Predicted binding to an RES domain-containing protein: variants of a small helical binder

The target is an RES domain-containing protein from Rhodobacterales, and the binder is a minibinder of 78 residues.

Target sequence: MRLWRLTKPEFLPALDGEGARLGGGTWNSPGQPMVYTSTSLALAALEVLVNLPAPQRQPGGLPKLVALAVEVDPALIADPGFPARQDVARSREAGDAWLLSAASLGLVVPSRVIPLERNILLNPRHPDMARVGITLTEPFVFDDRLSY

Starting binder sequence: GYNDAEKELLERLKNIAERMQYGLDDKKIDSKDPKTKKAQKLLKKISKDDEPPIKDIKEGINLIKEVMYKFGLMADEF

Structure prediction before any mutation:
């Protein structure tokens, strides 16, 4: 299946989870590498957009990124059925525990931005990362109407 | 009292504040940066209040995002 990731050019090749290791995220503590992907490029763009600080959301502030198409065998992705809303601390604990256990390459998590849609976490330390491929690497520029 | 959306904002603030502190401890964030100092000052104000105003929580989240973004710690994680 094709998953999508938007990242800054300096984090290429973008499957080592270094960005999340440095700063943490909703599903990982800082110090724990994790790769965040979305089931569509539109969802990936919304996830970036809602997390930008105010200066970067204004006209001329939107970042120039790189879009990656990430190919993953769906059999390598576990779906434990997390609820669409869950305490942020519980999400972080679940993500950290999943990383430590190496139970699967991928993990289905809900999008808090679009609750009917899904993001997929990838464990960069899982041996099955060797089976993940990148089939598209393209510049991504937000449409200016997405700022204000 | 806070409604469910307001409780979520406070949880987000706590999460991102812990992430900023990790960046400070790991010396990825410059503790002398004026924006970092401003974020830390607001966090101290919030921590002393049993029920901080929602506007302060939102400002805290944004200030910490600005700090983390400046130092390369907030790019593409959800």
């Amino acid at each position: 299946m094709r998953l999508w990731r938007l990242t800054k050019p300096e984090f290429l090749p973008a499957l080592d989870g270094e960005g999340a290791r440095l700063g943490g995220g909703t599903w990982n503590s800082p110090g724990q590498p994790m790769v965040y992907t979305s089931t569509s490029l539109a969802l990936a763009a919304l996830e970036v957009l809602v997390n930008l600080p105010a200066p970067q959301r204004q006209p001329g502030g939107l970042p120039k990124l790189v879009a990656l198409a990430v190919e993953v065998d769906p059999a390598l992705i576990a779906d434990p059925g997390f609820p669409a809303r869950q305490d942020v601390a519980r999400s972080r604990e679940a993500g950290d525990a999943w990383l430590l256990s190496a139970a699967s390459l991928g993990l289905v998590v809900p999008s808090r931005v679009i609750p009917l849609e899904r993001n997929i976490l990838l464990n960069p330390r899982h041996p099955d990362m060797a089976r993940v491929g990148i089939t598209l690497t393209e510049p991504f520029v937000f449409d200016d109407r997405l700022s204000y | 009292g806070y409604n469910d959306a307001e409780k979520e904002l406070l949880e987000r603030l706590k999460n991102i504040a812990e992430r900023m502190q990790y960046g400070l401890d790991d010396k990825k964030i410059d503790s002398k940066d004026p924006k970092t100092k401003k974020a830390q000052k607001l966090l101290k104000k919030i921590s002393k209040d049993d029920e901080p105003p929602i506007k302060d929580i939102k400002e805290g989240i944004n200030l910490i995002k600005e700090v983390m973004y400046k130092f390369g710690l907030m790019a593409d994680e959800f």

Every structure and every binding outcome below comes from a structure prediction model; none has been measured in the laboratory.

1. The first template is the starting design. Tyrosine 22 to phenylalanine: good idea or bad idea for binding? Tyr22 sits on the binder's first helix, with its ring against the target's Pro30. The edit removes the hydroxyl group and leaves the ring.
Prediction: neither, really. Binding holds about steady, and the template stays as it is. Phe22 still rests on Pro30 and now meets the target's Gly31 too. The likely reason is that the aromatic ring does the work here, and both residues have one.

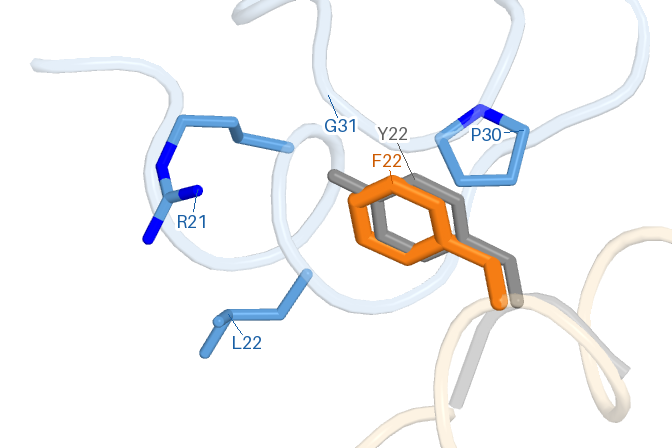
Close-up of tyrosine 22 to phenylalanine, with the old side chain in gray, the new one in orange and the target's residues, among them Pro30 and Gly31, in blue. Each close-up shows one of several predicted models, with close polar atoms joined by dashes; the description keeps to bonds found in a majority of the models.

2. Which direction does binding move with glutamate 11 to arginine? Glu11, on the first helix, lies against the target's Asp87, an acid beside an acid, while its side chain hydrogen-bonds to the backbone of the target's Val88.
Prediction: downward, and by a large step. The template is kept. Arg11 only grazes Asp87, the hydrogen bond to Val88 is gone, and the binder's Glu8 loses its salt bridge with the target's Arg85. Charge alone would suggest that arginine suits Asp87, so the contacts show what is lost without fully explaining it.

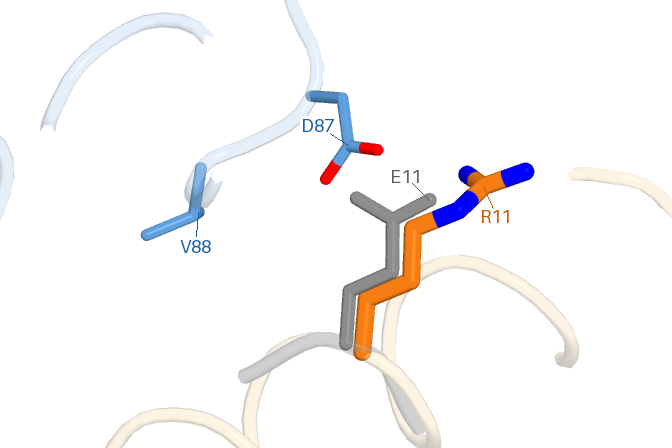
Close-up of glutamate 11 to arginine, near the target's Asp87 and Val88.

3. Does the glutamate 8 to asparagine variant hold on to the target more tightly? Glu8, one helical turn before Glu11, forms salt bridges with two target arginines, Arg85 and Arg112. Asparagine is polar but carries no charge.
Prediction: seemingly not; its grip loosens, and the template stays. Asn8 makes no lasting contact with the target. The likely reason is the missing negative charge, without which neither salt bridge can form.

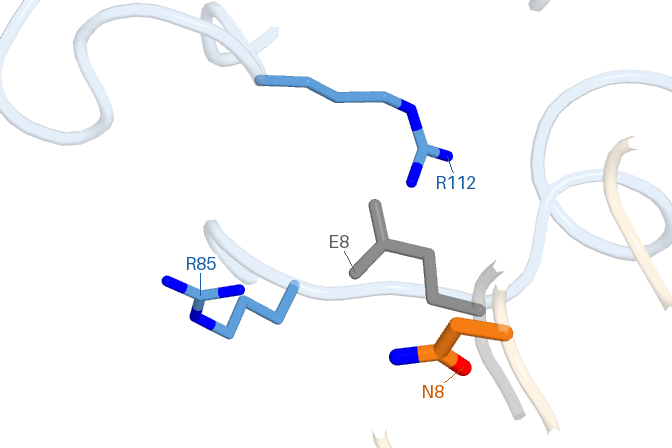
Close-up of glutamate 8 to asparagine, near the target's Arg85 and Arg112.

4. Tell me plainly whether arginine 19 to leucine helps or harms the binder's binding. Arg19, on the first helix, hydrogen-bonds through its side chain to the backbone of the target's Gly23 and Gly24, and lies against both glycines and Pro30.
Prediction: harms, and badly. The template is unchanged. The model cannot place Leu19 with any certainty, so its new contacts are unknown. Still, leucine's side chain is purely hydrocarbon and cannot make the hydrogen bonds that Arg19 made, which probably accounts for part of the loss.

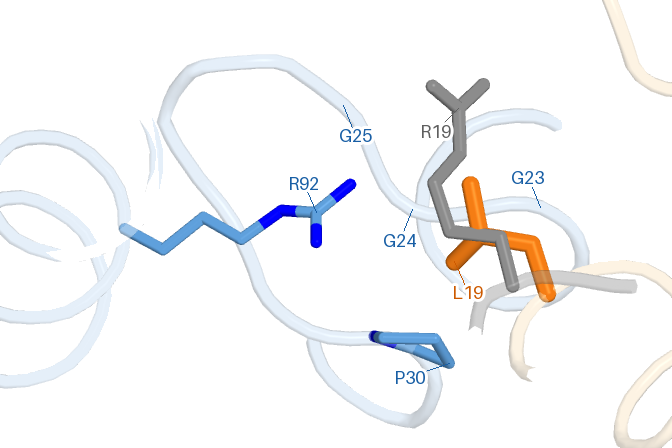
Close-up of arginine 19 to leucine, near the target's Gly23, Gly24 and Pro30.

5. Were the binder to carry aspartate 76 to glycine, how would it fare against the target relative to the template? Asp76 lies in the tail that follows the last helix. It forms a salt bridge with the target's Arg5 and a hydrogen bond to Thr7, and the edit gives up the side chain that makes them.
Prediction: likely better than the template, so glycine 76 is carried forward. Gly76 itself makes only slight contact with the target. Around it, though, the backbone of the binder's Met74 now hydrogen-bonds to the target's Lys8, that of Ala75 to Arg5, and Glu11 comes to rest on Val88. Perhaps small, flexible glycine lets the tail settle more closely; that is an inference. Glu77 next door still offers Arg5 an acid.

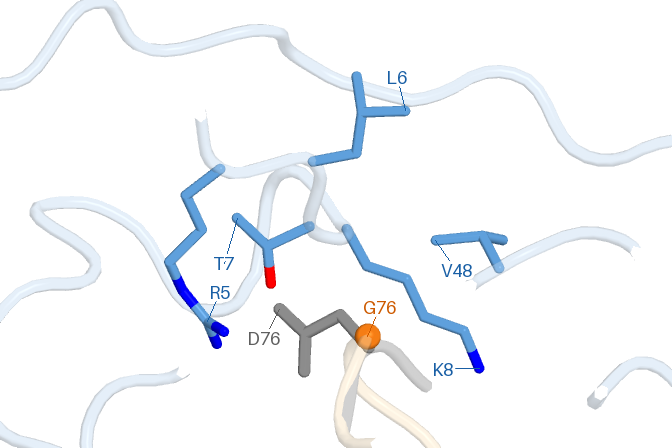
Close-up of aspartate 76 to glycine, near the target's Arg5, Thr7 and Lys8.

6. I would be grateful to learn whether the arginine 19 to glutamate variant is expected to keep, gain or lose binding to the target. In the new template, Arg19 keeps its hydrogen bonds to the backbone of the target's Gly23 and Gly24, and touches Gly25 as well as Pro30. The edit reverses its charge.
Prediction: likely to lose binding, by a large margin, so the template stands. Glu19 has no reliable position in the model. Its side chain is shorter than arginine's and oppositely charged, and it probably cannot replace the lost hydrogen bonds.

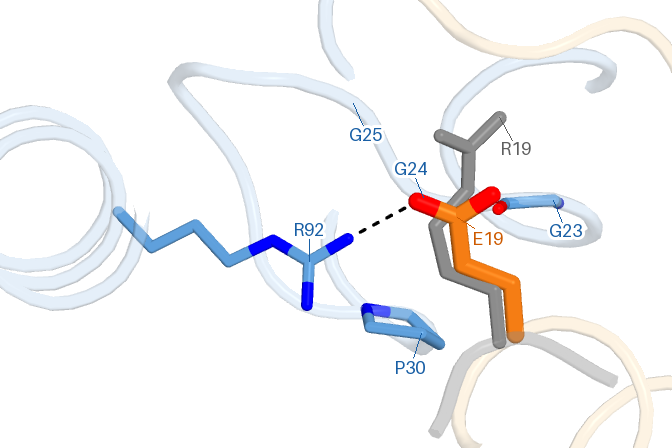
Close-up of arginine 19 to glutamate, near the target's Gly23, Gly24, Gly25 and Pro30.

7. Glutamate 18 to aspartate: is this a good idea or a bad one for binding? Glu18, just before Arg19 on the first helix, forms a salt bridge with the target's Arg92. Aspartate has the same charge on a side chain one carbon shorter.
Prediction: good idea; affinity rises, and aspartate 18 joins the template. Asp18 keeps the salt bridge with Arg92, while the binder's Tyr69 lets go of the target's Lys8. Nothing in these contacts explains the gain: the one bridge is preserved, and the only other change is a loss.

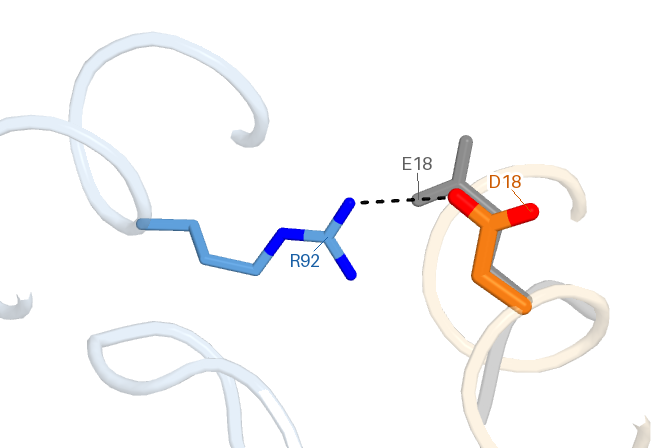
Close-up of glutamate 18 to aspartate, near the target's Arg92.

8. Which direction does binding move with two edits together, arginine 19 to glutamate and glutamate 77 to arginine? Arg19 holds the glycine backbone as before. Glu77, in the tail, forms a salt bridge with the target's Arg5, hydrogen-bonds to the backbone of Ala20, and lies against Gly19, Ala20 and Tyr36.
Prediction: downward, and far. The template is kept. Neither new side chain can be placed with confidence. Arg77 would face the target's Arg5 with a matching charge, which is unlikely to help, but glutamate 19 is already predicted to be very costly by itself, so the share owed to position 77 stays unknown.

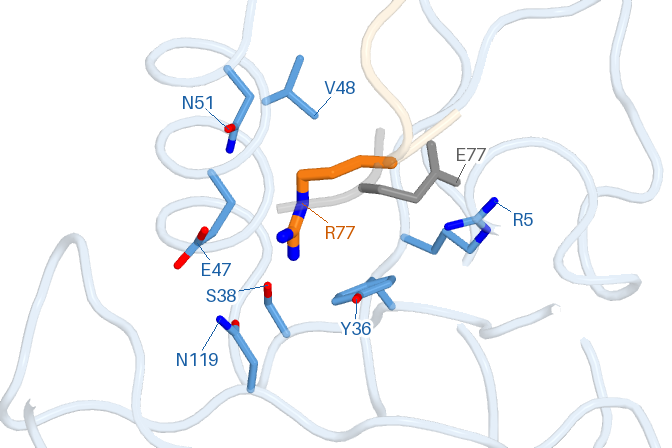
Close-up of the glutamate 77 to arginine edit, near the target's Arg5 and Tyr36.

9. Does the arginine 19 to glutamine variant hold on to the target more tightly? Arg19 still pairs with the backbone of the target's Gly23 and Gly24. Glutamine is shorter and uncharged, yet it remains polar and able to hydrogen-bond.
Prediction: seemingly not; its grip loosens greatly, and the template remains. Gln19 still lies against Gly23, Gly24 and Pro30, but the hydrogen bonds to the glycines are absent. The binder's Asn15 gains one to the target's Arg92, which does not make up the difference. Touching the surface is apparently not enough here; arginine's reach and hydrogen bonds seem to matter.

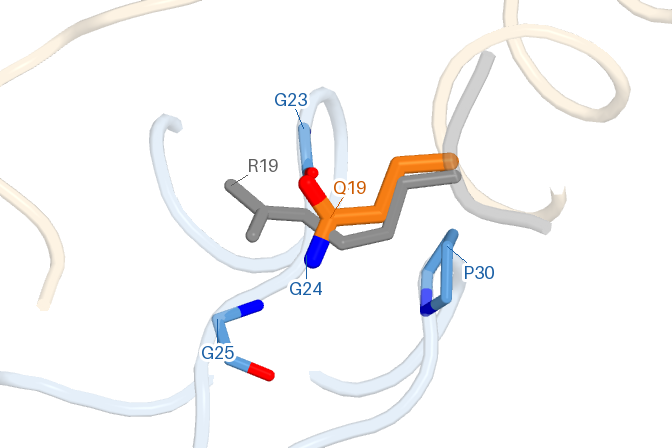
Close-up of arginine 19 to glutamine, near the target's Gly23, Gly24, Gly25 and Pro30.

10. Tell me plainly whether alanine 5 to aspartate, made together with glutamate 66 to methionine, helps or harms the binder's binding. Ala5, near the start of the first helix, has no lasting contact with the target. Glu66, on the last helix, lies against the target's Pro53 and Pro55.
Prediction: helps, and both edits enter the template. Asp5 forms salt bridges with the target's Arg85 and Arg112, while Met66 rests on the same two prolines as before. An acid near two arginines and an uncharged, greasy side chain on prolines are both sensible chemistry, but the edits came as a pair, so the gain cannot be assigned to either.

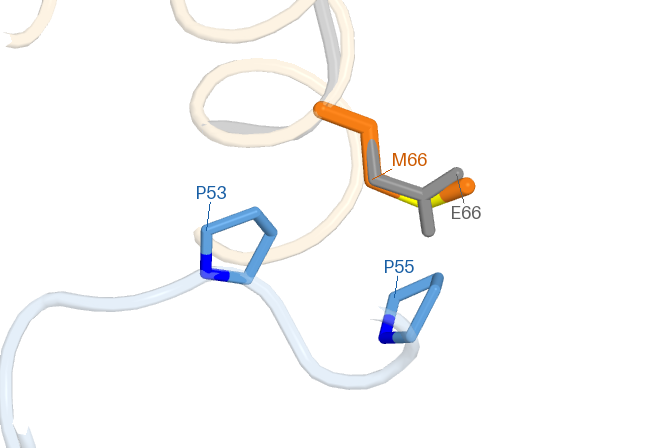
Close-up of the glutamate 66 to methionine edit, near the target's Pro53 and Pro55.

11. Were the binder to carry arginine 12 to glutamine and glutamate 77 to aspartate, how would it fare against the target relative to the template? Arg12, on the first helix, lies against the target's Val88. Glu77 has its salt bridge with Arg5, its hydrogen bond to the backbone of Ala20, and its contacts with Gly19, Ala20 and Tyr36.
Prediction: likely worse than the template, which is retained. Gln12 scarcely meets Val88. Asp77 keeps the salt bridge and the hydrogen bond but leaves Gly19, which the binder's Ala75 now touches. Asp5 also loses its bridge to Arg112. Weaker contact at both ends may contribute, though the pair does not show which edit costs more.

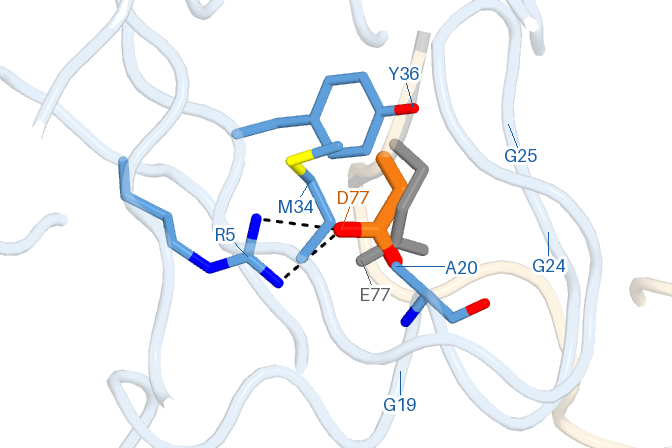
Close-up of the glutamate 77 to aspartate edit, near the target's Arg5, Ala20 and Tyr36.

12. I would be grateful to learn whether the aspartate 18 to glutamate variant is expected to keep, gain or lose binding to the target. This restores the starting residue in the current template, where Asp18 forms a salt bridge with the target's Arg92.
Prediction: likely to keep it, at about the same level, and the template stays with aspartate. Glu18 makes the same salt bridge. The negative charge is probably what counts, and any advantage of aspartate over glutamate now looks doubtful.

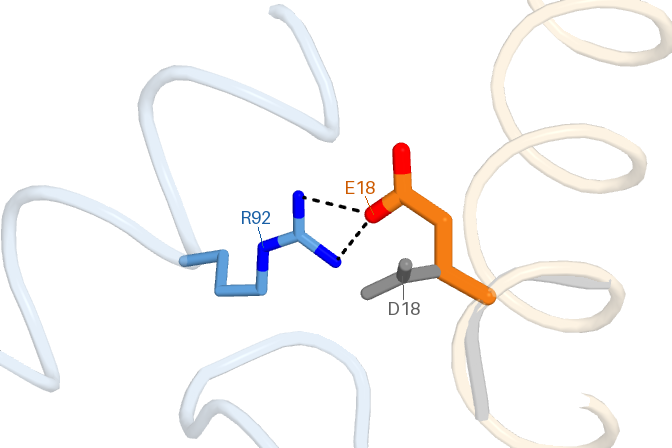
Close-up of aspartate 18 to glutamate, near the target's Arg92.

13. Glycine 72 to alanine with methionine 74 to leucine: good idea or bad idea for binding? Both residues lie in the tail. Gly72 makes only faint contact with the target's Lys8 and Phe11. Met74 hydrogen-bonds to Lys8 through its backbone and lies against Asn51 and Pro53.
Prediction: bad idea; binding drops a long way, and the template holds. Ala72 has no steady contact. Leu74 moves to the target's Phe11, Glu18 and Gly19, and its backbone now bonds to Arg5. The binder's Leu73 reaches Lys8, but Asp5 loses Arg112, and Glu11 and Arg12 both lose Val88. The tail seems to need its original arrangement, though which edit disturbs it cannot be told.

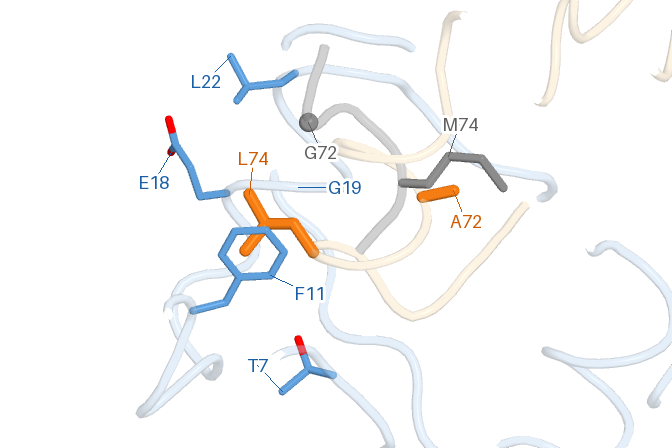
Close-up of glycine 72 to alanine and methionine 74 to leucine, with the old binder laid onto the new pose, near the target's Phe11, Glu18 and Gly19.

14. Which direction does binding move with glutamate 11 to alanine? Glu11 lies against the target's Val88, with its negative charge close to that of Asp87. Alanine removes the charge and most of the side chain.
Prediction: nowhere much; it stays about flat, and the template is unchanged. Ala11 still rests on Val88. Losing an acid that sat beside another acid probably costs little.

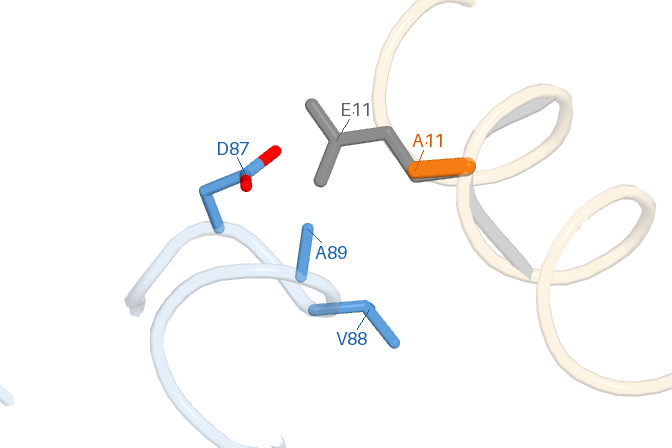
Close-up of glutamate 11 to alanine, near the target's Asp87 and Val88.

15. Does the aspartate 5 to tryptophan variant hold on to the target more tightly? Asp5 forms salt bridges with the target's Arg85 and Arg112, and the edit trades its charge for a large aromatic ring.
Prediction: seemingly not; its grip loosens, and the template stays. Trp5 lies against Arg85, but both salt bridges are gone. The added surface apparently does not repay the lost charge.

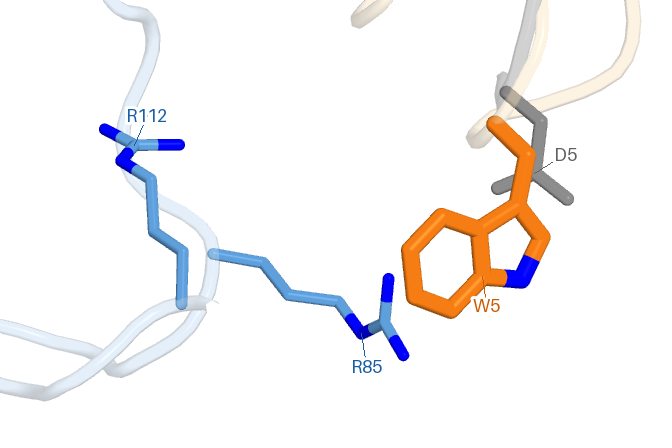
Close-up of aspartate 5 to tryptophan, near the target's Arg85 and Arg112.

16. Tell me plainly whether glutamate 8 to valine, joined with lysine 65 to glutamate, helps or harms the binder's binding. Glu8 forms salt bridges with the target's Arg85 and Arg112. Lys65, on the last helix, lies against Asn51 and Pro53.
Prediction: harms, by a wide margin, and the template is kept. The model finds no dependable position for either new side chain. Valine has no charge to offer the two arginines, which probably hurts, as the asparagine variant at this position suggests. What glutamate 65 adds to the loss is not isolated.

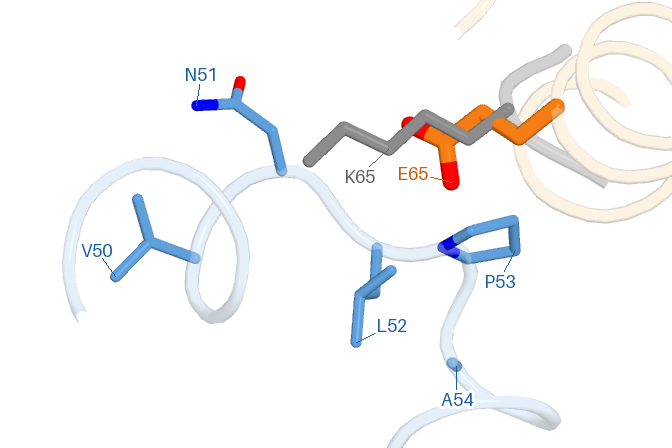
Close-up of the lysine 65 to glutamate edit, near the target's Asn51 and Pro53.

No further variant follows, so the template from the alanine 5 to aspartate and glutamate 66 to methionine pair is the overall best. It also carries aspartate 18 and glycine 76, and it is predicted to bind far better than the starting design.

Best binder sequence: GYNDDEKELLERLKNIADRMQYGLDDKKIDSKDPKTKKAQKLLKKISKDDEPPIKDIKEGINLIKMVMYKFGLMAGEF

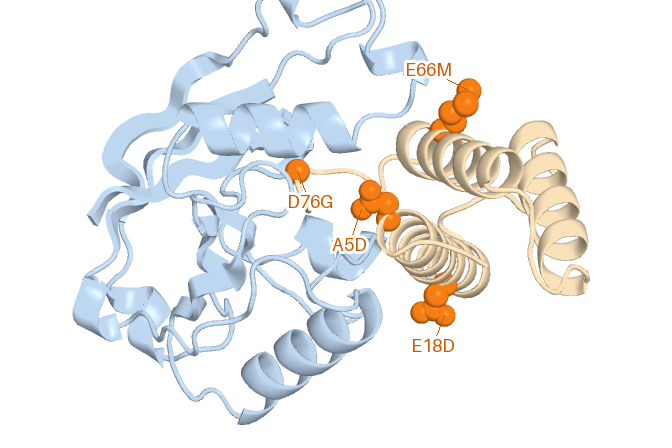
The whole final complex, with the target in pale blue, the binder in pale orange, and the side chains that differ from the start shown as orange spheres.

What, then, does this target want from a binder? The predictions favor acids on the first helix facing the target's arginines: Asp5 and Glu8 toward Arg85 and Arg112, and an acid at position 18 toward Arg92, where aspartate and glutamate look nearly interchangeable. They favor arginine at position 19 most clearly of all, since leucine, glutamate and glutamine are each predicted to be very costly there. Position 22 wants an aromatic ring, with or without the hydroxyl. Position 11 tolerates alanine but not arginine.

On the last helix, methionine 66 fits against the prolines, though its own contribution is unproven. Lys65 is best left alone until it is tested singly. In the tail, glycine suits position 76, and Glu77 keeps useful contacts with Arg5 and Ala20. Changes at positions 12, 72, 74 and 77 appear only in losing pairs, so caution there is reasonable but the blame is unsettled. Above all, the predictions advise against removing the acids that meet the target's arginines, and against trading away Arg19's hydrogen bonds for mere contact.